# Editing a minibinder against a chemotaxis phosphatase CheX-like protein

Target, the chemotaxis phosphatase CheX-like protein from Desulfobotulus: MEQNLKKAMQNSISEVLGTMFYMPLEFDPDETLSGSRLLSLPDIQASILCFDGPFSGCLVMLVPGELLALMTADFMGEREVSAMDMEGTLKEITNMVAGNTFSNYDCHMEFCLGIPEIIDAANGSHGVFSRKGIFLMVESVDGPLGVWMGLGA

Starting binder: GKKEIAENLFEELVKSVSPENAKIIIDFFGNPEVMQELISLTSEEIEELLKILKKELDEKRKDREASALLKNIIFFTRMYLKLLEKEEEEEKN

The two are predicted to dock like this:
């Protein structure tokens, strides 16, 4: 149930970032969203994808701007990238992680996935972070990032 | 010991990372000479190696093949260092 969903999220982000960026990942199972301080970073970038099906909620990718710039540059093969490039990359990551998560969780369940949108996560103001949810604190060689799944309508 | 720590880490990571990263780890750390070289290093030497590897990664980031290799070398080496330091701390106690 919740543990299986968390495991599916772990497998999904590892597959997506490993494929897109050759980025191996380590997870901190004890870190919470509030304890992580990711939402307090002034450059934190966030993309949300809401879903509906056997259960509903939203998935949020939380990536510090400096890390996202490196990932975007690596993905595009460019030295410098625009803010639009970074947003597009984050949305693509969000879409792939969401789709892979539910496929990994139970390939027989059918979910309707929304379209990824950029949101302002700074200062923890978005209501999705107040919901019951699942947090993954993810470590990479280039720094930390996070995945939040807020459950419910 | 060190050899057992490194070999157990190798088996765990090959199963847990993406197929693309697993292939890189197998090709590099599956070489006994490479693994033996890592095992011969002290924790302090590994910390210095990691600084060198990170600098190399930053310099070679546009070379997709080289950067992918370096990311996986750094990742494995950092995890080995964490396990080695944990073992050393337990031996003190």
């Amino acid at each position: 149930m919740e543990q299986n969903l968390k495991k599916a999220m772990q497998n999904s982000i590892s597959e997506v970032l490993g494929t897109m960026f050759y980025m191996p990942l380590e997870f901190d199972p004890d870190e919470t969203l509030s304890g992580s301080r990711l939402l307090s970073l002034p450059d934190i970038q966030a993309s949300i994808l809401c879903f509906d099906g056997p259960f509903s909620g939203c998935l949020v990718m939380l990536v510090p701007g400096e890390l996202l710039a490196l990932m975007t540059a690596d993905f595009m093969g460019e030295r410098e990238v625009s803010a639009m490039d970074m947003e597009g990359t984050l949305k693509e990551i969000t879409n792939m992680v969401a789709g892979n998560t539910f496929s990994n969780y139970d390939c027989h369940m059918e979910f309707c996935l929304g379209i990824p949108e950029i949101i302002d996560a700074a200062n923890g103001s978005h209501g999705v972070f107040s919901r019951k949810g699942i947090f993954l604190m993810v470590e990479s060689v280039d720094g930390p990032l996070g995945v939040w799944m807020g459950l419910g309508a | 010991g060190k050899k057992e720590i490194a070999e157990n880490l190798f088996e765990e990571l090959v199963k847990s990372v993406s197929p693309e990263n697993a292939k890189i780890i197998i090709d590099f750390f599956g070489n006994p000479e490479v693994m033996q070289e890592l095992i011969s290093l002290t924790s302090e030497e590994i910390e210095e190696l990691l600084k060198i590897l990170k600098k190399e990664l930053d310099e070679k980031r546009k070379d997709r093949e080289a950067s992918a290799l370096l990311k996986n070398i750094i990742f494995f080496t950092r995890m080995y260092l964490k396990l080695l330091e944990k073992e050393e701390e337990e031996e003190k106690n």

All structures and outcomes here came from computer predictions, not measurements.

## N21F+N72W+F75Y

Binder Asn21 lay against target Tyr22 and Pro24. On binder helix 5, Asn72 also met that proline, and Phe75 covered target Pro24, Leu25 and Glu26. The edits left a weaker predicted binder, so the starting design was kept.

Phe21 on the binder lost the proline, Trp72 gained no partners, and Tyr75 lost target Leu25. The extra bulk may have fitted this loop poorly.

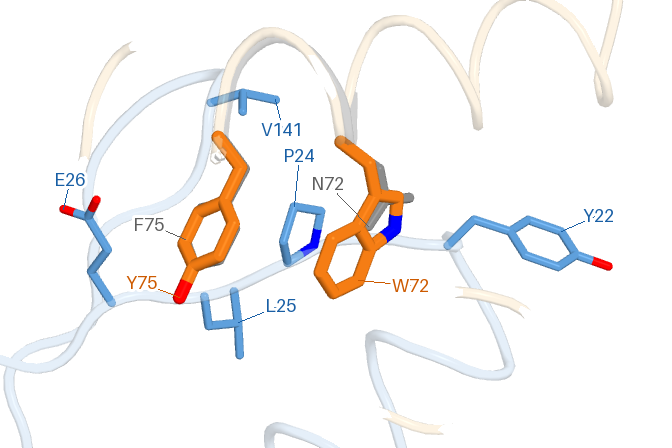
F75Y and N72W (old side chains gray, new orange) beside target Tyr22, Pro24, Leu25, Glu26 and Val141 (blue). These views use one predicted model apiece and draw its polar contacts as dashes; the text follows the consensus of the predictions, so the two can differ.

## S18A+F28Y+M79Q

Binder Ser18, in a loop, rested on target Gly18. Phe28 had no stable contact, and Met79 grazed target Glu26. With these edits, binding was expected to increase, and this became the best design so far.

Ala18 only skimmed the target, while Gln79 settled against Glu26 and binder Asn72 gained a hydrogen bond to the target's Tyr22 backbone. Either gain could have helped.

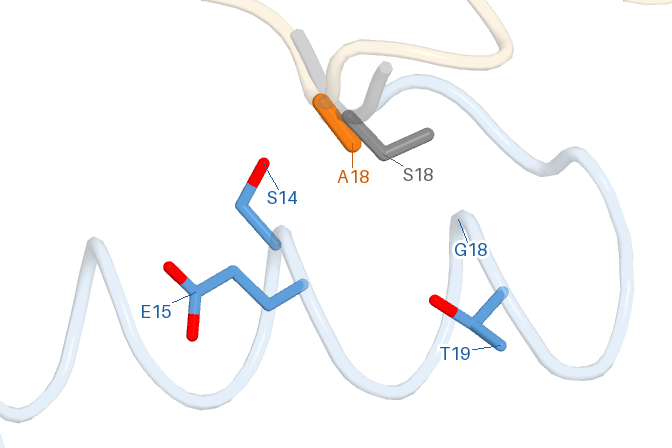
S18A near target Ser14, Glu15, Gly18 and Thr19.

## L13V+L83A

Neither binder leucine, in helices 1 and 5, consistently touched the target. Shortening them rendered the binder stickier in the prediction, and both edits were carried forward.

The new residues made no steady contacts, and binder Gln79 loosened from target Glu26, so the contacts did not explain the gain.

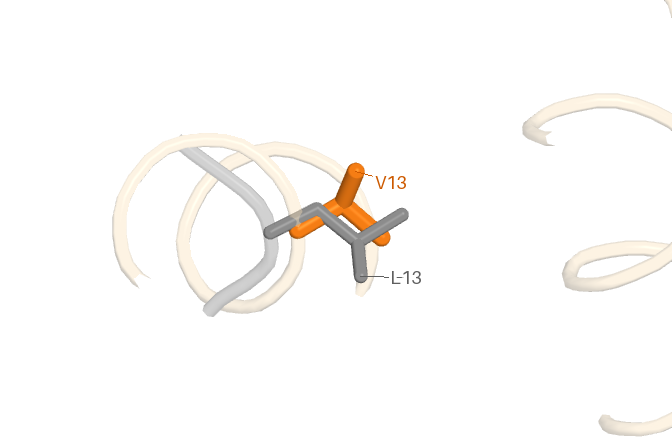
L13V, with no target residue close enough to draw.

## V34N+K62L

Binder Val34 sat off the interface in helix 3, while loop residue Lys62 lay against the similarly charged target Arg79. Interaction was predicted to be disfavoured, and the variant was dropped.

Neither new residue engaged the target. Binder Arg61 lost target Leu70 and its salt bridges to Asp74 and Asp142, which probably outweighed a new bridge from binder Arg64 to Asp74.

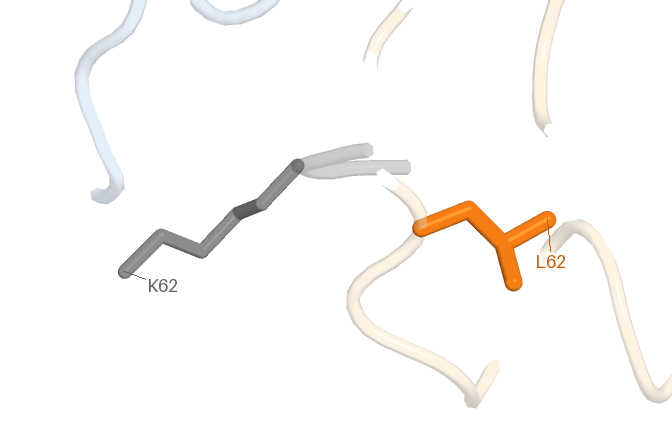
K62L, with the old binder laid onto the new pose and no target residue in range.

## S16N+R61Y+R78M

Binder Ser16 brushed target Ser14, Arg61 held target Leu70, Asp74 and Asp142, and Arg78 hydrogen-bonded to the target's Val141 backbone. The edits left a far weaker predicted binder and were discarded.

Tyr61 lay against target Glu78 and Arg79 instead, Met78 lost the hydrogen bond, and binder Lys54 lost its bridge to Asp142. Removing positive charge beside the acidic patch was a likely cause.

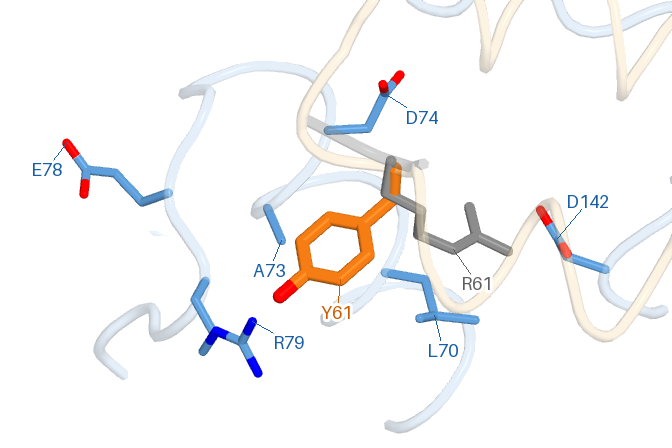
R61Y among target Leu70, Ala73, Asp74, Glu78, Arg79 and Asp142.

## E37A+K62L

Binder Glu37, in helix 3, had no regular partner, and Lys62 still touched target Arg79. Binding was expected to decrease relative to the best design so far, which stayed in place.

Leu62 again found no partner, and binder Arg61 shed the same contacts while Arg64 bridged to target Asp74. The repetition suggested that K62L unsettled the loop in these backgrounds.

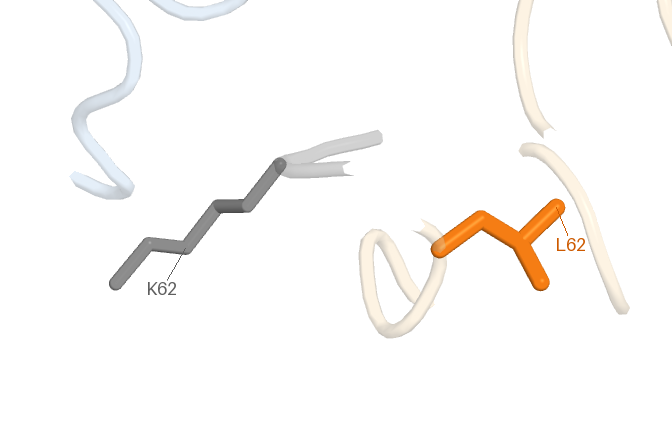
K62L, with the old binder overlaid on the new pose and no target residue near enough to show.

## E20P+K62L+A66I

Binder Glu20, in helix 2, hydrogen-bonded to target Thr19 and touched Tyr22. Binder Lys62 met target Arg79, and Ala66, in helix 5, had no lasting contact. This combination made the modelled binder stickier and became the best design so far.

Pro20 kept the tyrosine contact. Leu62 now lay along target Gly77, Glu78 and Arg79 without lysine's charge repulsion, and binder Arg61 kept its bridges. Pro20 or Ile66 may have helped seat the leucine, but neither was tested alone.

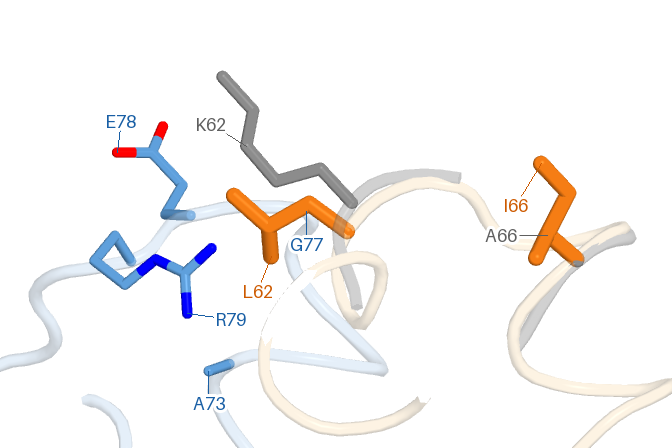
K62L and A66I beside target Ala73, Gly77, Edge residue Glu78 and Arg79.

## V14T+S43M

Binder Val14 and Ser43, in helices 1 and 4, lacked steady target contacts. Interaction was predicted to be essentially unaffected, and the edits were not kept. Their replacements also stayed off the interface, which probably explained the indifference.

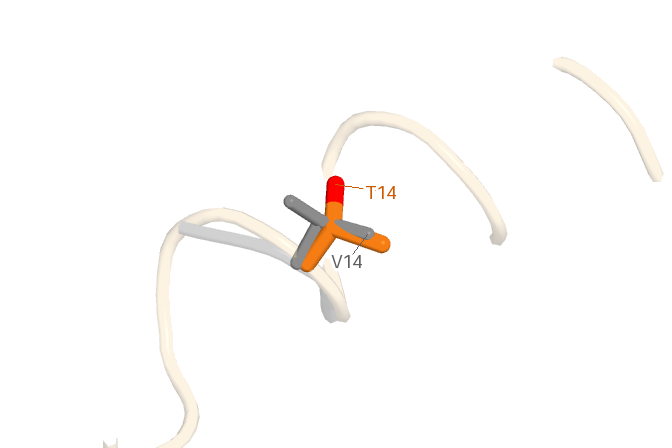
V14T, with no target residue in drawing range.

## R61N+I74Y+K82N

Binder Arg61 bridged target Asp74 and Asp142, Ile74 touched target Val141, and Lys82 paired with target Glu26. The edits left a much weaker predicted binder and were rejected.

Asn61 hydrogen-bonded to target Arg79, and binder Leu62 came away from that loop. Tyr74 retained the valine contact, but Asn82 hardly reached Glu26. The neutral amides probably could not replace the lost salt bridges.

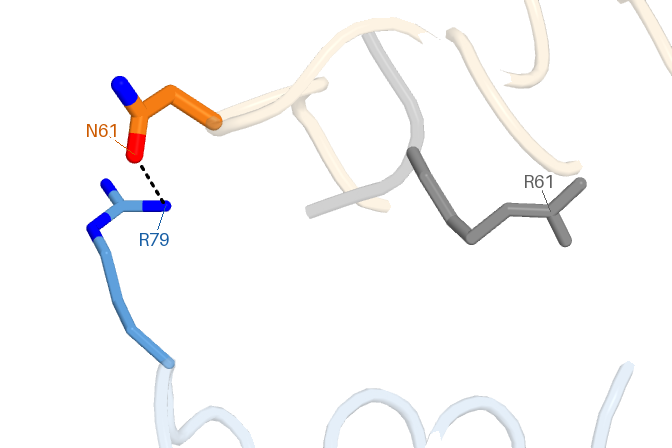
R61N beside target Arg79, with the old binder laid onto the new pose.

## E59Q+A68R+K82E

Binder Glu59 grazed target Arg79, Ala68 rested on target Tyr22, and Lys82 bridged to target Glu26. Binding was expected to fall, so nothing was carried forward.

Arg68 reached target Asp74, but binder Arg61 lost target Leu70 and its Asp142 bridge, perhaps displaced by the added arginine. Glu82 also turned an attraction to Glu26 into a likely repulsion.

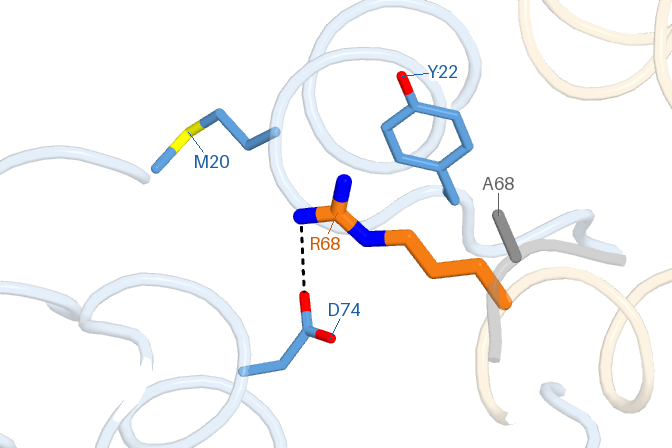
A68R with target Met20, Tyr22 and Asp74.

## V13I+L50I+K55E

Binder Val13, in helix 1, and Leu50 and Lys55, in helix 4, had no persistent target partners. The edits rendered the modelled binder about as sticky as before and were not retained. No contacts changed, so even the charge reversal apparently mattered little here.

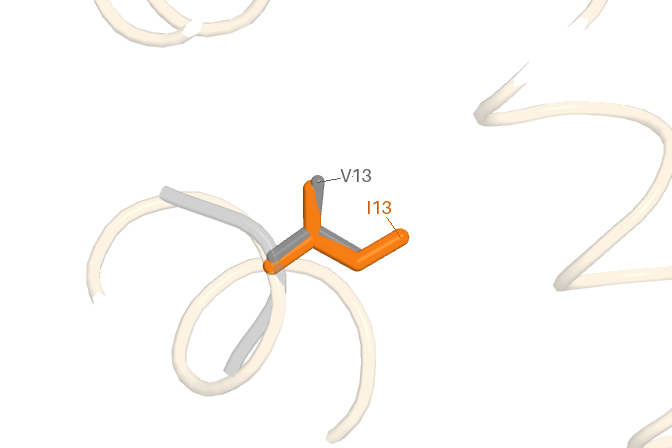
V13I, with no target residue near enough to show.

## R61P+N72L+K82H

Binder Arg61 and Lys82 supplied salt bridges, while Asn72 bonded to the target's Tyr22 backbone and touched Pro24. Interaction was predicted to be strongly disfavoured, and the variant was dropped.

No reliable bound arrangement emerged, so new contacts could not be read. Removing several polar anchors together was a plausible cause.

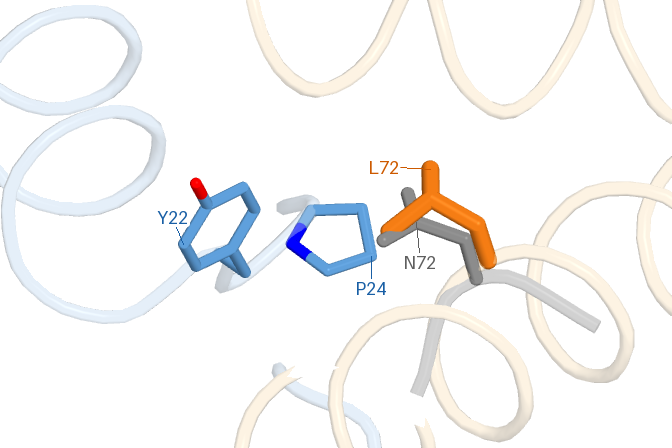
N72L with target Tyr22 and Pro24.

## L62Y+A68Y

Binder Leu62 lay along target Gly77, Glu78 and Arg79, and Ala68 sat against target Tyr22. The tyrosines left a weaker predicted binder and were not kept.

Tyr62 retained only Arg79, while Tyr68 added contact with target Asp74. A rigid ring at position 62 may have followed the target loop less well than leucine.

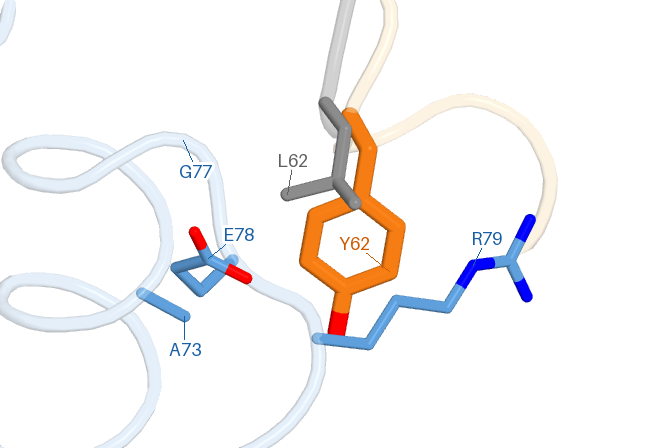
L62Y beside target Ala73, Gly77, Glu78 and Arg79.

## S16W+V17L+L62Y

Binder Ser16 and Val17 skimmed target Ser14, with the valine also brushing target Pro24, and Leu62 lined the target's Gly77 loop. Binding was expected to decrease, leaving the best design so far unchanged.

Leu17 settled onto Pro24, but Tyr62 again kept only target Arg79. Binder Arg61 lost its bridge to target Asp142, and Asn72 its backbone bond. The added packing apparently did not compensate.

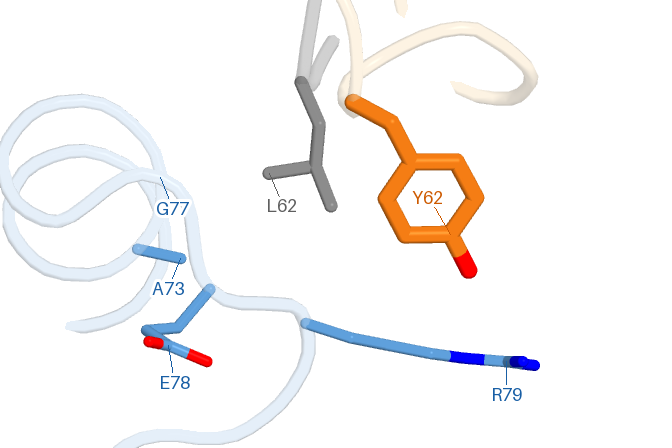
L62Y with target Ala73, Gly77, Glu78 and Arg79.

## L57A+E59D+N72Y

In binder helix 4, Leu57 lightly touched target Val141 and Asp142, and Glu59 grazed target Arg79. Binder Asn72 held the target's Tyr22 backbone. The edits rendered the binder far less sticky in the prediction and were discarded.

The complex was too uncertain to assign contacts. Tyrosine may have been too large for the asparagine's site, though trimming Leu57 could also have hurt.

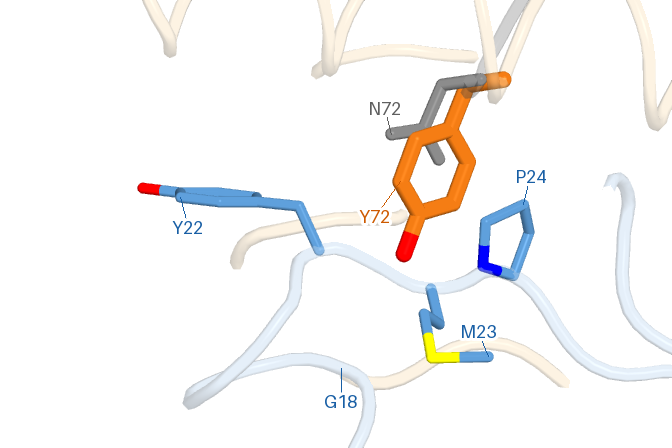
N72Y near target Gly18, Tyr22, Met23 and Pro24.

## K71I+F75A

Binder Lys71 bonded to the target's Phe21 backbone, bridged to its Asp74 and touched its Val141. Binder Phe75 covered target Pro24 through Glu26. Interaction was predicted to be heavily disfavoured, and neither edit was kept.

The binder could not be placed with confidence. Isoleucine lacks lysine's charged amine and alanine offers little surface, so both losses probably contributed.

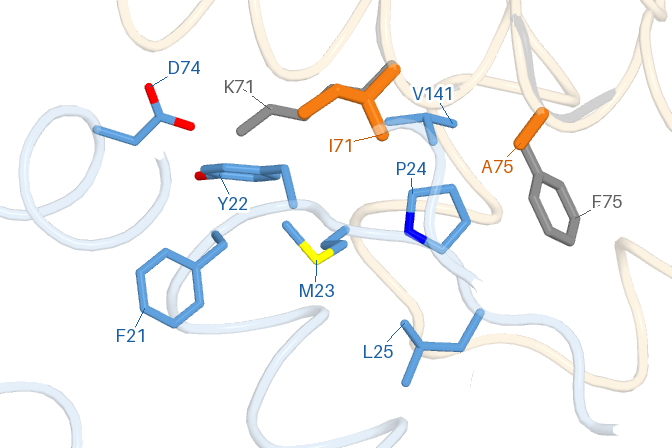
K71I and F75A laid onto the earlier design's pose, with target Phe21 through Leu25, Asp74 and Val141.

## S16E+I24L+R64K

Binder Ser16 brushed target Ser14, Ile24 leaned on target Tyr22, and Arg64 hydrogen-bonded to the target's Asp74 backbone. The edits left a weaker predicted binder and were set aside.

All the new residues made only glancing contacts, and binder Arg61 lost target Leu70 and its Asp142 bridge. Side-chain shape seemed to matter even where charge or hydrophobicity was conserved.

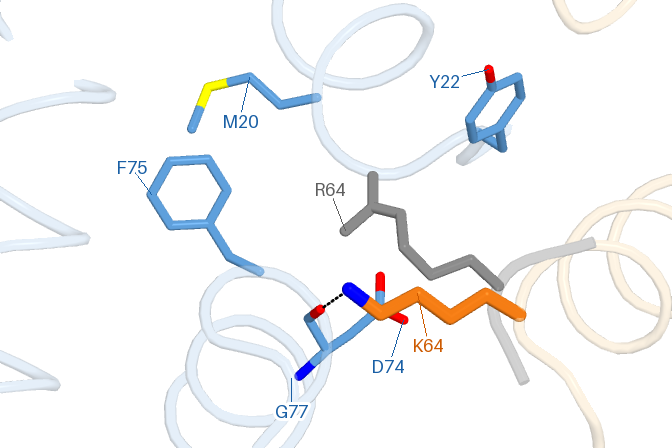
R64K among target Met20, Tyr22, Asp74, Phe75 and Gly77.

## R64Y+A68T+Q79N

Along binder helix 5, Arg64 held the target's Asp74 backbone, Ala68 touched target Tyr22, and Gln79 grazed target Glu26. Binding was expected to drop sharply, and the variant was rejected.

Thr68 kept its contact and Asn79 hydrogen-bonded to Glu26, but Tyr64 lost the backbone bond. Binder Arg61 lost target Leu70 and its Asp142 bridge, and Leu62 lost target Gly77. Disturbing this cluster probably outweighed the new bond.

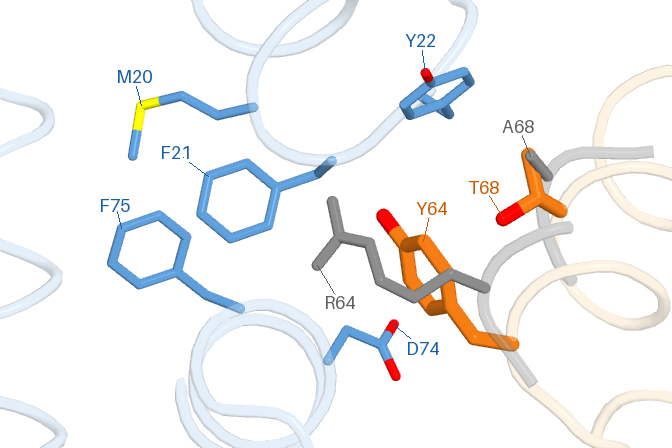
R64Y and A68T with target Met20, Phe21, Tyr22, Asp74 and Phe75.

## The resulting design and what the target wants

Best design overall: GKKEIAENLFEEVVKSVAPPNAKIIIDYFGNPEVMQELISLTSEEIEELLKILKKELDEKRLDREISALLKNIIFFTRQYLKALEKEEEEEKN

It carried L13V+S18A+E20P+F28Y+K62L+A66I+M79Q+L83A and was predicted to bind far better than the start, with a confidently modelled interface.

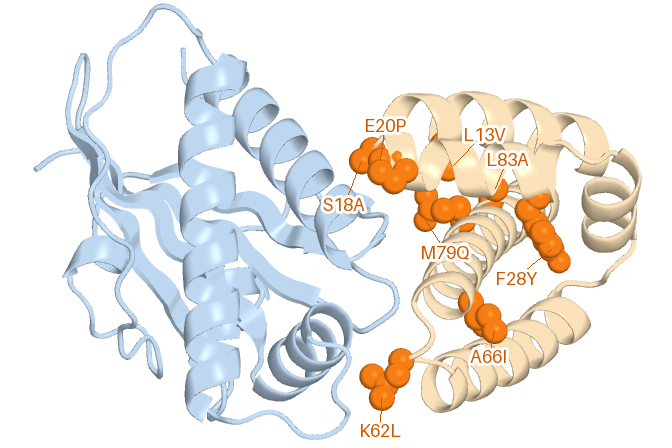
The final complex, with the target pale blue, the binder pale orange and side chains that differ from the start as orange spheres.

Because the edits came in groups, preferences at single positions remained inferences. The predictions favoured positive side chains facing the target's acids: binder Arg61 between target Asp74 and Asp142, Lys71 at Asp74, Lys54 at Asp142, and Lys82 at target Glu26. They also favoured binder Arg64 and Asn72 as hydrogen-bond partners for the target backbone.

For packing, they favoured binder Pro20, Ile24 and a small Ala68 around target Tyr22, Phe75 across target Pro24 through Glu26, and Ile74 on target Val141. Binder Leu62 suited the target's Gly77 loop, but only once Pro20 and Ile66 accompanied it.

The predictions went against variants that replaced Arg61, put bulky residues at binder positions 68 or 72, placed tyrosine at 62 or 64, or removed the positive charge at 71 or 82. New contacts never made up for breaking the bridge from binder Arg61 to target Asp142.